# Reading a minibinder's interface with a TerD family protein

Our starting design is a 94-residue minibinder that sits against a TerD family protein, using its first three helices and the loop between helices 1 and 2. Every structure and binding outcome here is a computational prediction, and none comes from an experiment.

Target sequence: MLLREGGSIEVTAEESGVTLVVGLGWEIPNDNGPDFDLDASAIGTTGGMAYSDQYFVFFNNLRTPDGSIFHIGGPVENGDQARILVDLAALPADLDKVVFPVSIYDAENRDQNFSQVRSAYISIATYGGDEIARYSLPGETATAVLFGELYRFRGMWKFRAVGRGYASGLRGIALDFGVNV

Starting binder: GLSKDEARQILKYFLYNRSGSFFKRAIPGPVFRAVLKKLAGFSDEEIDSLLDNSDNPEEVYERIRNFLQELLEAAENGDFDEEAAERRRREVLQ

Modelled complex:
């Protein structure tokens, strides 16, 4: 299902019983410009704050202690630049949201932002199954963007297309979630 | 720990479509160390020695990157030879 910004879809009880694959994709400009380094991450949160530093999952912290969030790298066939596995059933009961930011490293010094990044998307699928949903991001002048989120609602999980940009980059995301970056 | 397949997937993430600046950021980190140990048989002491003893860390990073790229390509092509990989690993260390 193709989602628009702010759109959401239920993750069914059956889908919540298996591992989810969150796919993050982008195309870097293929010109003589400065290098682009995009970092995909996941943050498990409670009440709008990171659950702990161990629930900030990125290239230097691949797996939460309970294994509920696991960055398995990339690129993979079919274009995903990164994949993050989420086992919703293994998440702590009071962890209420997992957000998926993508940021451009050193973007200020390199004069880079997401308007220069093509074909950016987030997708979710069941492990070994078909795609559940996809959100393709529009052009954006921010240097970090929340692509999407998984969140609890009335005893169920839902996925939401977000697309919120942060002019202060990853540091702005860190302030919002209390993440030590 | 990581499986070999997981470590290969993570190594691709570090090597493919990444600039040298990303690779330099990743090399001193604990995940990259785990990948080196799992795929290339480095010990913690060997990694520490390699990173600490270089007068030119840029050359060390490039040697490690080139070695791992060759290892990944050989494994993907079915040309993997443990004895040759061991000799190549030792060359990277000195």
């Amino acid at each position: 299902m193709l989602l628009r910004e702010g759109g959401s879809i239920e993750v069914t009880a059956e889908e919540s019983g298996v591992t989810l694959v969150v796919g993050l994709g982008w195309e870097i400009p293929n010109d003589n410009g400065p290098d682009f380094d995009l970092d995909a991450s996941a943050i498990g949160t409670t009440g709008g704050m990171a659950y702990s530093d161990q629930y900030f999952v990125f290239f230097n912290n691949l797996r939460t202690p309970d294994g509920s969030i696991f960055h398995i790298g990339g690129p993979v066939e079919n274009g995903d630049q990164a994949r993050i596995l989420v086992d919703l059933a293994a998440l702590p009961a009071d962890l209420d949201k997992v957000v998926f930011p993508v940021s451009i490293y050193d973007a200020e010094n390199r004069d880079q932002n997401f308007s220069q990044v093509r074909s950016a998307y987030i997708s979710i699928a069941t492990y070994g199954g078909d795609e559940i949903a996809r959100y393709s991001l529009p052009g954006e002048t921010a240097t970090a963007v929340l692509f999407g989120e998984l969140y609890r609602f009335r005893g169920m999980w839902k996925f939401r297309a977000v697309g919120r940009g942060y002019a202060s980059g990853l540091r702005g995301i860190a302030l919002d979630f209390g993440v030590n970056v | 720990g990581l499986s070999k397949d997981e470590a290969r997937q993570i190594l691709k993430y570090f090597l493919y479509n990444r600039s040298g600046s990303f690779f330099k950021r990743a090399i001193p980190g604990p995940v990259f160390r785990a990948v080196l140990k799992k795929l290339a048989g480095f010990s913690d002491e060997e990694i520490d020695s390699l990173l600490d003893n270089s007068d030119n860390p840029e050359e060390v990073y490039e040697r490690i990157r080139n070695f791992l790229q060759e290892l990944l390509e050989a494994a993907e092509n079915g040309d993997f030879d443990e004895e040759a990989a061991e000799r190549r690993r030792r060359e990277v260390l000195q």

Binder helix 1 lies along the target strand and loop running from F70 to P75. The binder loop that follows meets target D35, D37 and L38, helix 2 covers target F59 and Y105, and helix 3 rests on target N60 and L62. Each round mutates the current lead, the best binder so far.

## Round 1: A26S

Binder A26, in helix 2, rests against target F59. Would A26S be predicted to mature affinity?

No, it erodes predicted affinity severely, and the starting design stays. The variant finds no reliable placement on the target. Serine adds only a hydroxyl, but burying that polar group against a phenyl ring, with no hydrogen-bond partner, is probably costly.

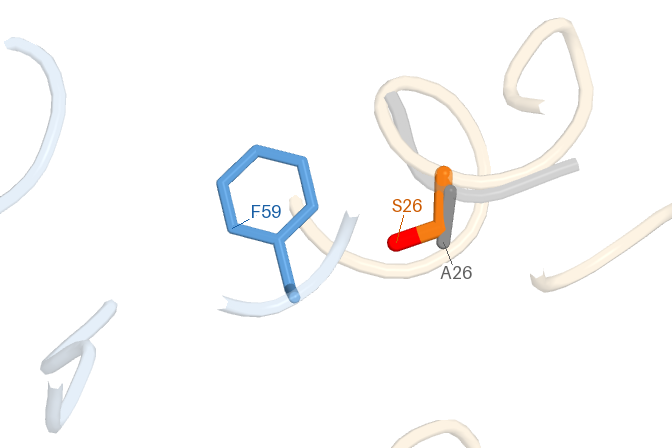
Binder A26S beside target F59, with the old side chain gray, the new one orange and the target blue. These views use one predicted model apiece and draw its polar contacts as dashes; some don't hold up in repeat predictions, and the text doesn't count them.

## Round 2: N17E and R25E

Binder N17, in the loop, grazes target I28, P75 and Q81. Binder R25, in helix 2, forms a salt bridge with target D39 and lies against F59 and Y105. Would the variant with N17E and R25E be expected to bind less well than the current lead?

Yes, far less well in the prediction, so both are dropped. No convincing complex emerges. A glutamate at position 25 would plausibly repel target D39, although we cannot separate its effect from that of N17E.

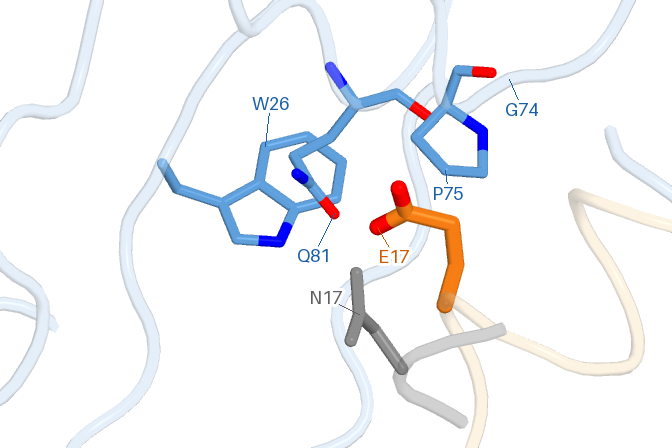
Binder N17E, overlaid on the earlier pose, with target W26, G74, P75 and Q81.

## Round 3: F14Y

Binder F14, in helix 1, only brushes target F59. If you tried F14Y, what would you anticipate for binding?

The prediction is a decline, and F14 stays. The tyrosine settles against target F59, while binder E6 loses its packing with target F70. Making room for the hydroxyl may shift helix 1 at the expense of a contact farther along it.

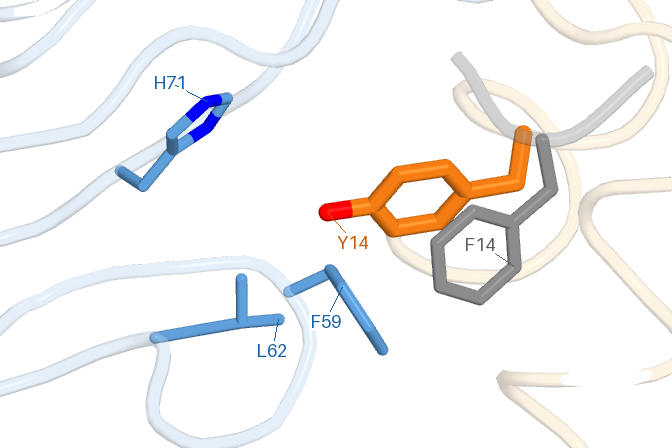
Binder F14Y with target F59, L62 and H71.

## Round 4: Q9I

Binder Q9, in helix 1, hydrogen-bonds to the backbone of target P75. Would Q9I count as an affinity-maturing change in the model?

No, modelled affinity falls sharply, and the mutation is discarded. There is no dependable bound structure to inspect. Isoleucine cannot make the glutamine's hydrogen bond, and its branch at the beta carbon, right beside the backbone, may fit poorly where the helix meets the target.

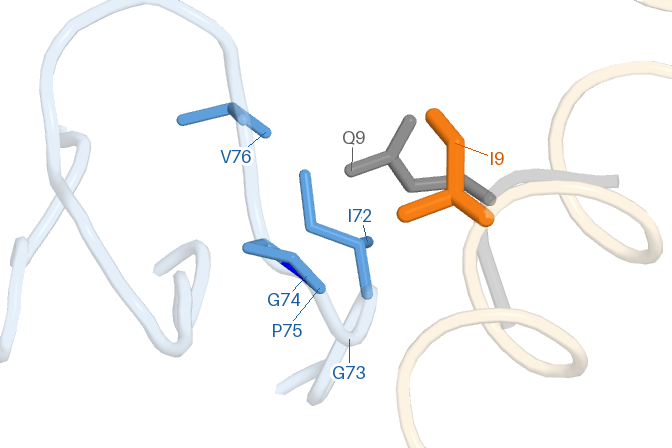
Binder Q9I with target I72, G73, G74, P75 and V76.

## Round 5: Q9L

Binder Q9 therefore still has its hydrogen bond to the backbone of target P75. Would the Q9L variant be predicted to bind less well than the current lead?

No, it is predicted to bind better, and Q9L is carried forward. The leucine lies across target I72, G73, G74 and V76. Elsewhere, binder K12 gains packing with target P75, while target D39 gains a hydrogen bond from binder Y13 and contact with binder F22. In exchange, D39 loses its salt bridge to binder R25, and target D37 loses its hydrogen bond to binder S21.

Evidently the glutamine's hydrogen bond is dispensable. Since leucine and isoleucine are both nonpolar and equal in size, shape probably separates them: leucine branches farther out, which suits a helix and may let it spread over the target's glycines.

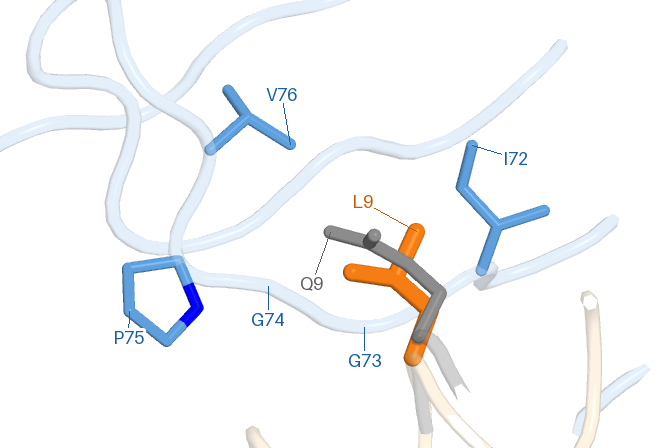
Binder Q9L with target I72, G73, G74, P75 and V76.

## Round 6: V31T

Binder V31, in helix 3, touches target N60 and L62, and its backbone hydrogen-bonds to N60. What would you expect V31T to do to binding?

Computed binding declines, so valine remains. Threonine keeps the backbone bond and the contact with target L62 and adds a hydrogen bond to the backbone of target F59, but no longer packs against N60. The new bond probably fails to repay the lost packing and the cost of stripping water from a hydroxyl.

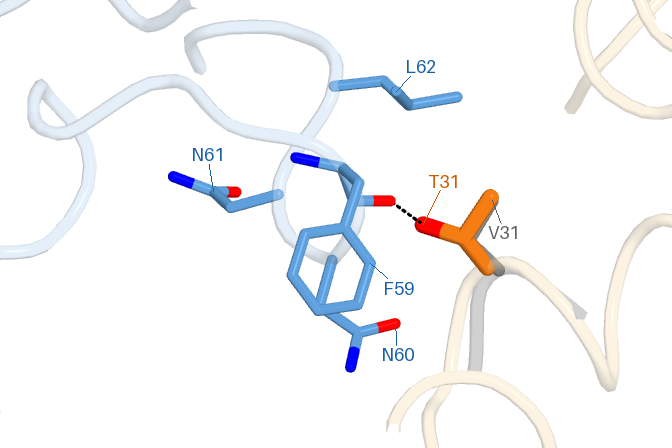
Binder V31T with target F59, N60, N61 and L62.

## Round 7: S19Y and P30S

Binder S19, in the loop, touches target D35 and hydrogen-bonds to D37 through both backbone and side chain. Binder P30, in helix 3, leans on target N60. Would S19Y with P30S be expected to mature affinity?

No, the pair erodes predicted affinity badly and is set aside. The binder's position becomes uncertain. Tyrosine may be too bulky for the serine's niche, and losing proline may loosen helix 3. Either could be responsible.

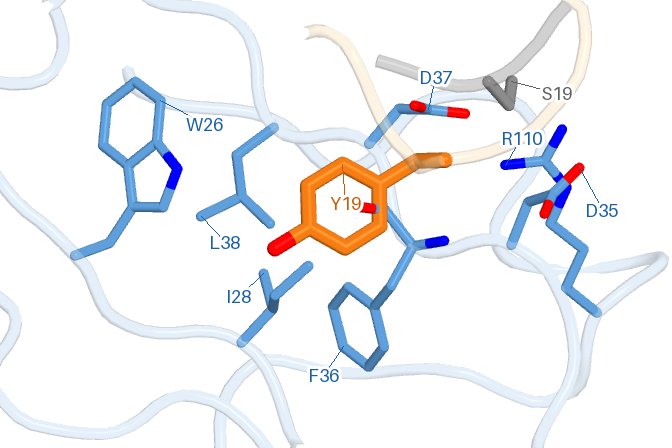
Binder S19Y, overlaid on the earlier pose, with target residues including D35, F36, D37 and R110.

## Round 8: Y13K

Binder Y13, in helix 1, nestles among target F59, H71, G73, G74 and A82. It hydrogen-bonds to target D39 and the backbone of A40, and its own backbone bonds to that of G74. Would the model have Y13K binding less well than the current lead?

Yes, predicted binding is much weaker, and Y13 is retained. The variant has no well-defined way of docking. A flexible, charged lysine presumably cannot replace a ring that fills a pocket while holding a hydroxyl toward polar partners.

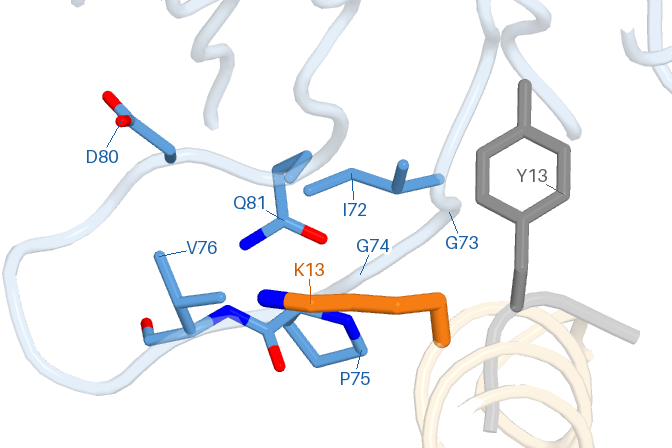
Binder Y13K, overlaid on the earlier pose, with target I72 through V76, D80 and Q81.

## Round 9: R18M and F22Q

Binder R18, in the loop, hydrogen-bonds to the backbone of target L38. Binder F22, in helix 2, covers target D37, D39, F59 and Y105. If you tried R18M and F22Q together, what outcome would you anticipate?

A steep decline in binding is predicted, and neither is kept. No trustworthy arrangement of the two proteins appears. Methionine cannot donate arginine's hydrogen bond, and glutamine lacks phenylalanine's broad nonpolar face, so both losses may contribute.

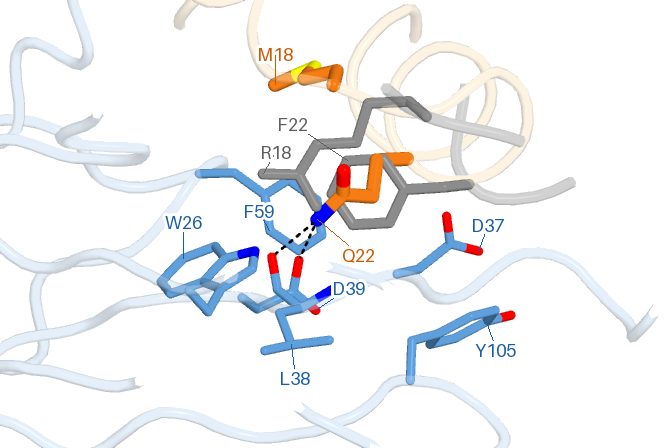
Binder R18M and F22Q with target W26, D37, L38, D39, F59 and Y105.

## Round 10: F14L and K38V

In the current lead, binder F14 sits against target F59, while binder K38, in helix 3, makes no consistent contact with the target. Would F14L with K38V be predicted to mature affinity?

Yes, computed affinity improves, and both mutations join Q9L in the current lead. Binder L14 still meets target F59, and binder V38 has no lasting contact with the target, so the contacts do not explain the gain. Leucine might fit more easily than an aromatic ring, in keeping with round 3, but neither mutation can take the credit alone.

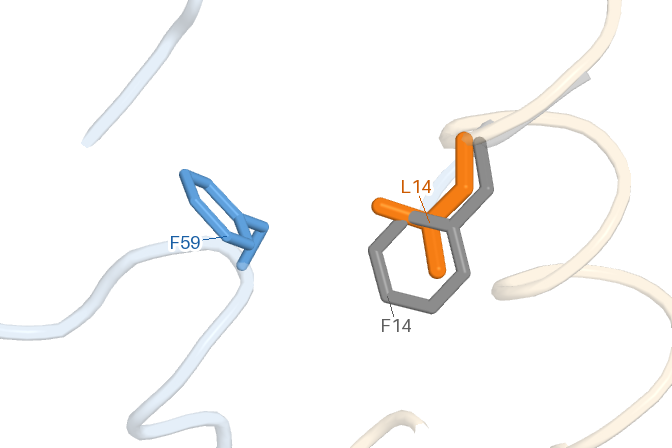
Binder F14L beside target F59.

## Round 11: E6D and S19V

Binder E6, in helix 1, forms a salt bridge with target R63 and touches F70. Binder S19 rests on target D35 and now hydrogen-bonds to R110 as well as D37. Would you expect the variant with E6D and S19V to bind less well?

Yes, far less well by this prediction, and the current lead stands. The model cannot place the variant with confidence. Aspartate keeps the charge but may fall short of target R63, while valine lacks serine's hydroxyl. As in round 7, position 19 changes alongside another, so its own share is unknown.

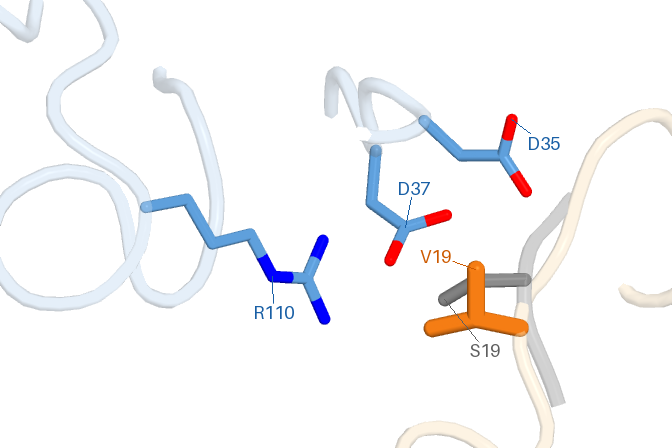
Binder S19V with target D35, D37 and R110.

## Round 12: I10S and Y13F

Binder I10, in helix 1, presses against target L62 and I72, and binder Y13 still hydrogen-bonds to target D39 and the backbone of A40 from its pocket. What would you anticipate from I10S with Y13F?

Modelled binding drops a long way, so the pair is rejected. No credible bound geometry results. Serine gives up nonpolar bulk and phenylalanine gives up the hydrogen-bonding hydroxyl, and either might weaken the hold of helix 1.

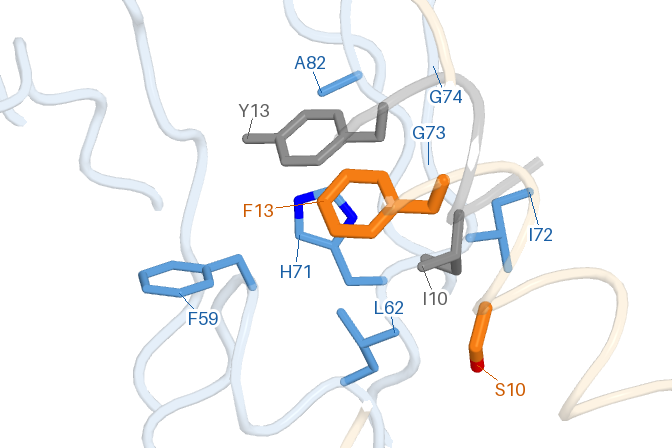
Binder I10S and Y13F with target F59, L62, H71 through G74, and A82.

## Round 13: R18K

Binder R18 reaches from the loop to hydrogen-bond with the backbone of target L38. Would R18K be an affinity-maturing change in the prediction?

No, it erodes predicted affinity greatly, and arginine stays. Lysine keeps both the positive charge and the bond to target L38, leaving the loss unexplained by contacts. Perhaps arginine's longer reach or flat guanidinium group matters, and the methionine of round 9 lacks those too.

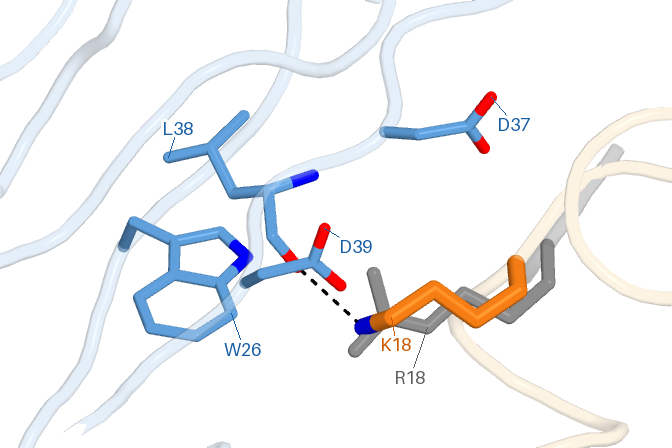
Binder R18K with target W26, D37, L38 and D39.

## Round 14: I10N

Binder I10 spans the nonpolar side chains of target L62 and I72. Would the I10N variant be predicted to bind less well than the current lead?

Yes, computed binding is far poorer, and I10 is kept. Asparagine touches target L62 but loses I72. Binder L9 also parts from target V76, and target N60 loses its packing with binder P30 and its bond to the backbone of binder V31. A polar residue on this greasy patch seems to unsettle both helix 1 and helix 3.

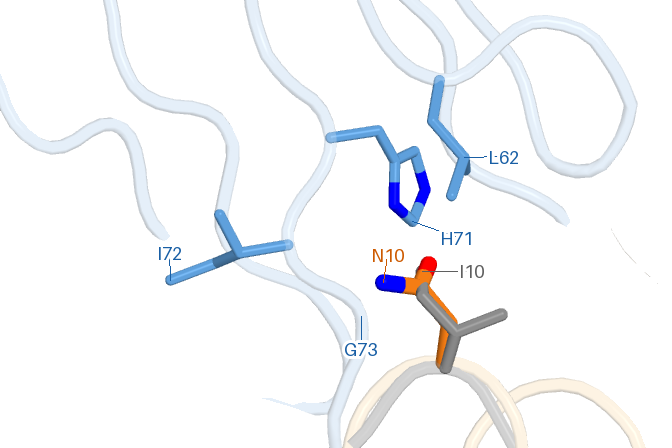
Binder I10N with target L62, H71, I72 and G73.

## Round 15: N17F

In the current lead, binder N17 makes only glancing contact with target F36 and D37. If you tried N17F, what would you expect for binding?

A large decline is predicted, and the mutation is left behind. The variant has no clear seat on the target, which such faint original contacts do not explain. Asparagine readily adopts turn conformations that most residues disfavor, so it may shape the binder loop. That would also fit round 2, where glutamate replaces it.

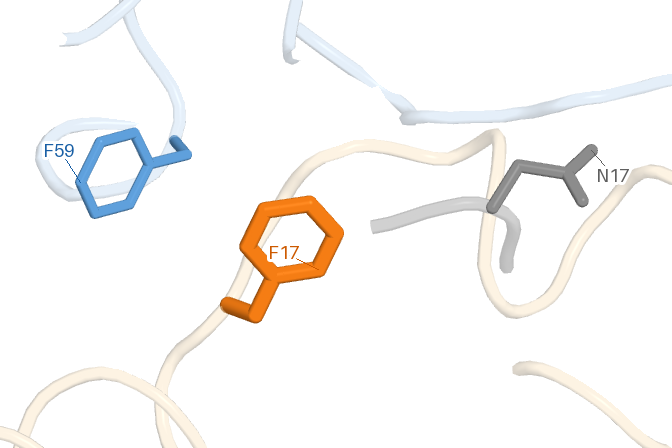
Binder N17F, overlaid on the earlier pose, with target F59.

## Round 16: I10H

Consider binder I10 again, lodged against target L62 and I72. Would I10H be expected to mature affinity?

No, predicted affinity is far lower, and the current lead is unchanged. Histidine touches both target residues and adds a hydrogen bond to the backbone of target H71, but neighboring binder L9 loses contact with target I72, G73 and G74. As with asparagine, a more polar, differently shaped side chain appears to disturb the packing next door.

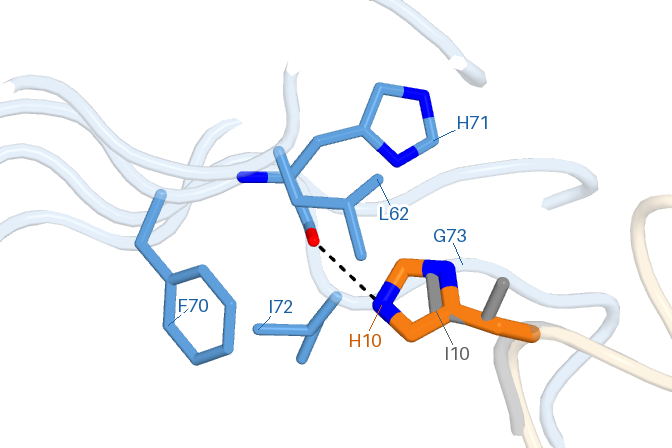
Binder I10H with target L62, F70, H71, I72 and G73.

## What this target wants from a binder

The best design overall carries Q9L, F14L and K38V. It is predicted to bind far better than the starting design, and its interface is modelled with confidence.

Final binder: GLSKDEARLILKYLLYNRSGSFFKRAIPGPVFRAVLKVLAGFSDEEIDSLLDNSDNPEEVYERIRNFLQELLEAAENGDFDEEAAERRRREVLQ

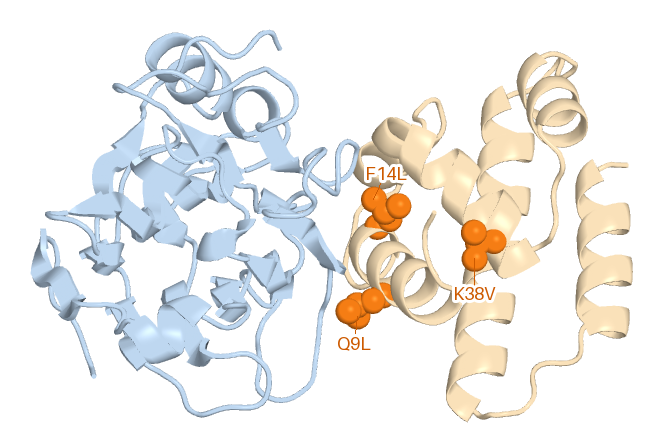
The whole final complex, with the target pale blue, the binder pale orange and the side chains from Q9L, F14L and K38V as orange spheres.

The predictions favor closely fitted nonpolar side chains on binder helix 1: leucine at 9 over the target stretch from I72 to V76, and isoleucine at 10 against target L62 and I72. At 13 they favor tyrosine, which combines ring packing with hydrogen bonds to target D39 and A40. Binder L14, F22 and A26 give target F59 a nonpolar surround, and binder V31 covers target N60 and L62.

Around these, the favored design keeps its polar links: binder E6 to target R63, binder R18 to the backbone of target L38, and binder S19 to target D37 and R110. The case for binder E6, S19, F22, R25 and P30 is less direct, since each is changed only in a pair.

The predictions argue against polar replacements at binder positions 10, 26 and 31, even where they add a hydrogen bond, and against isoleucine at 9, lysine at 13 or 18, tyrosine at 14 and phenylalanine at 17. On this target, they favor a side chain whose shape fits as well as its chemistry.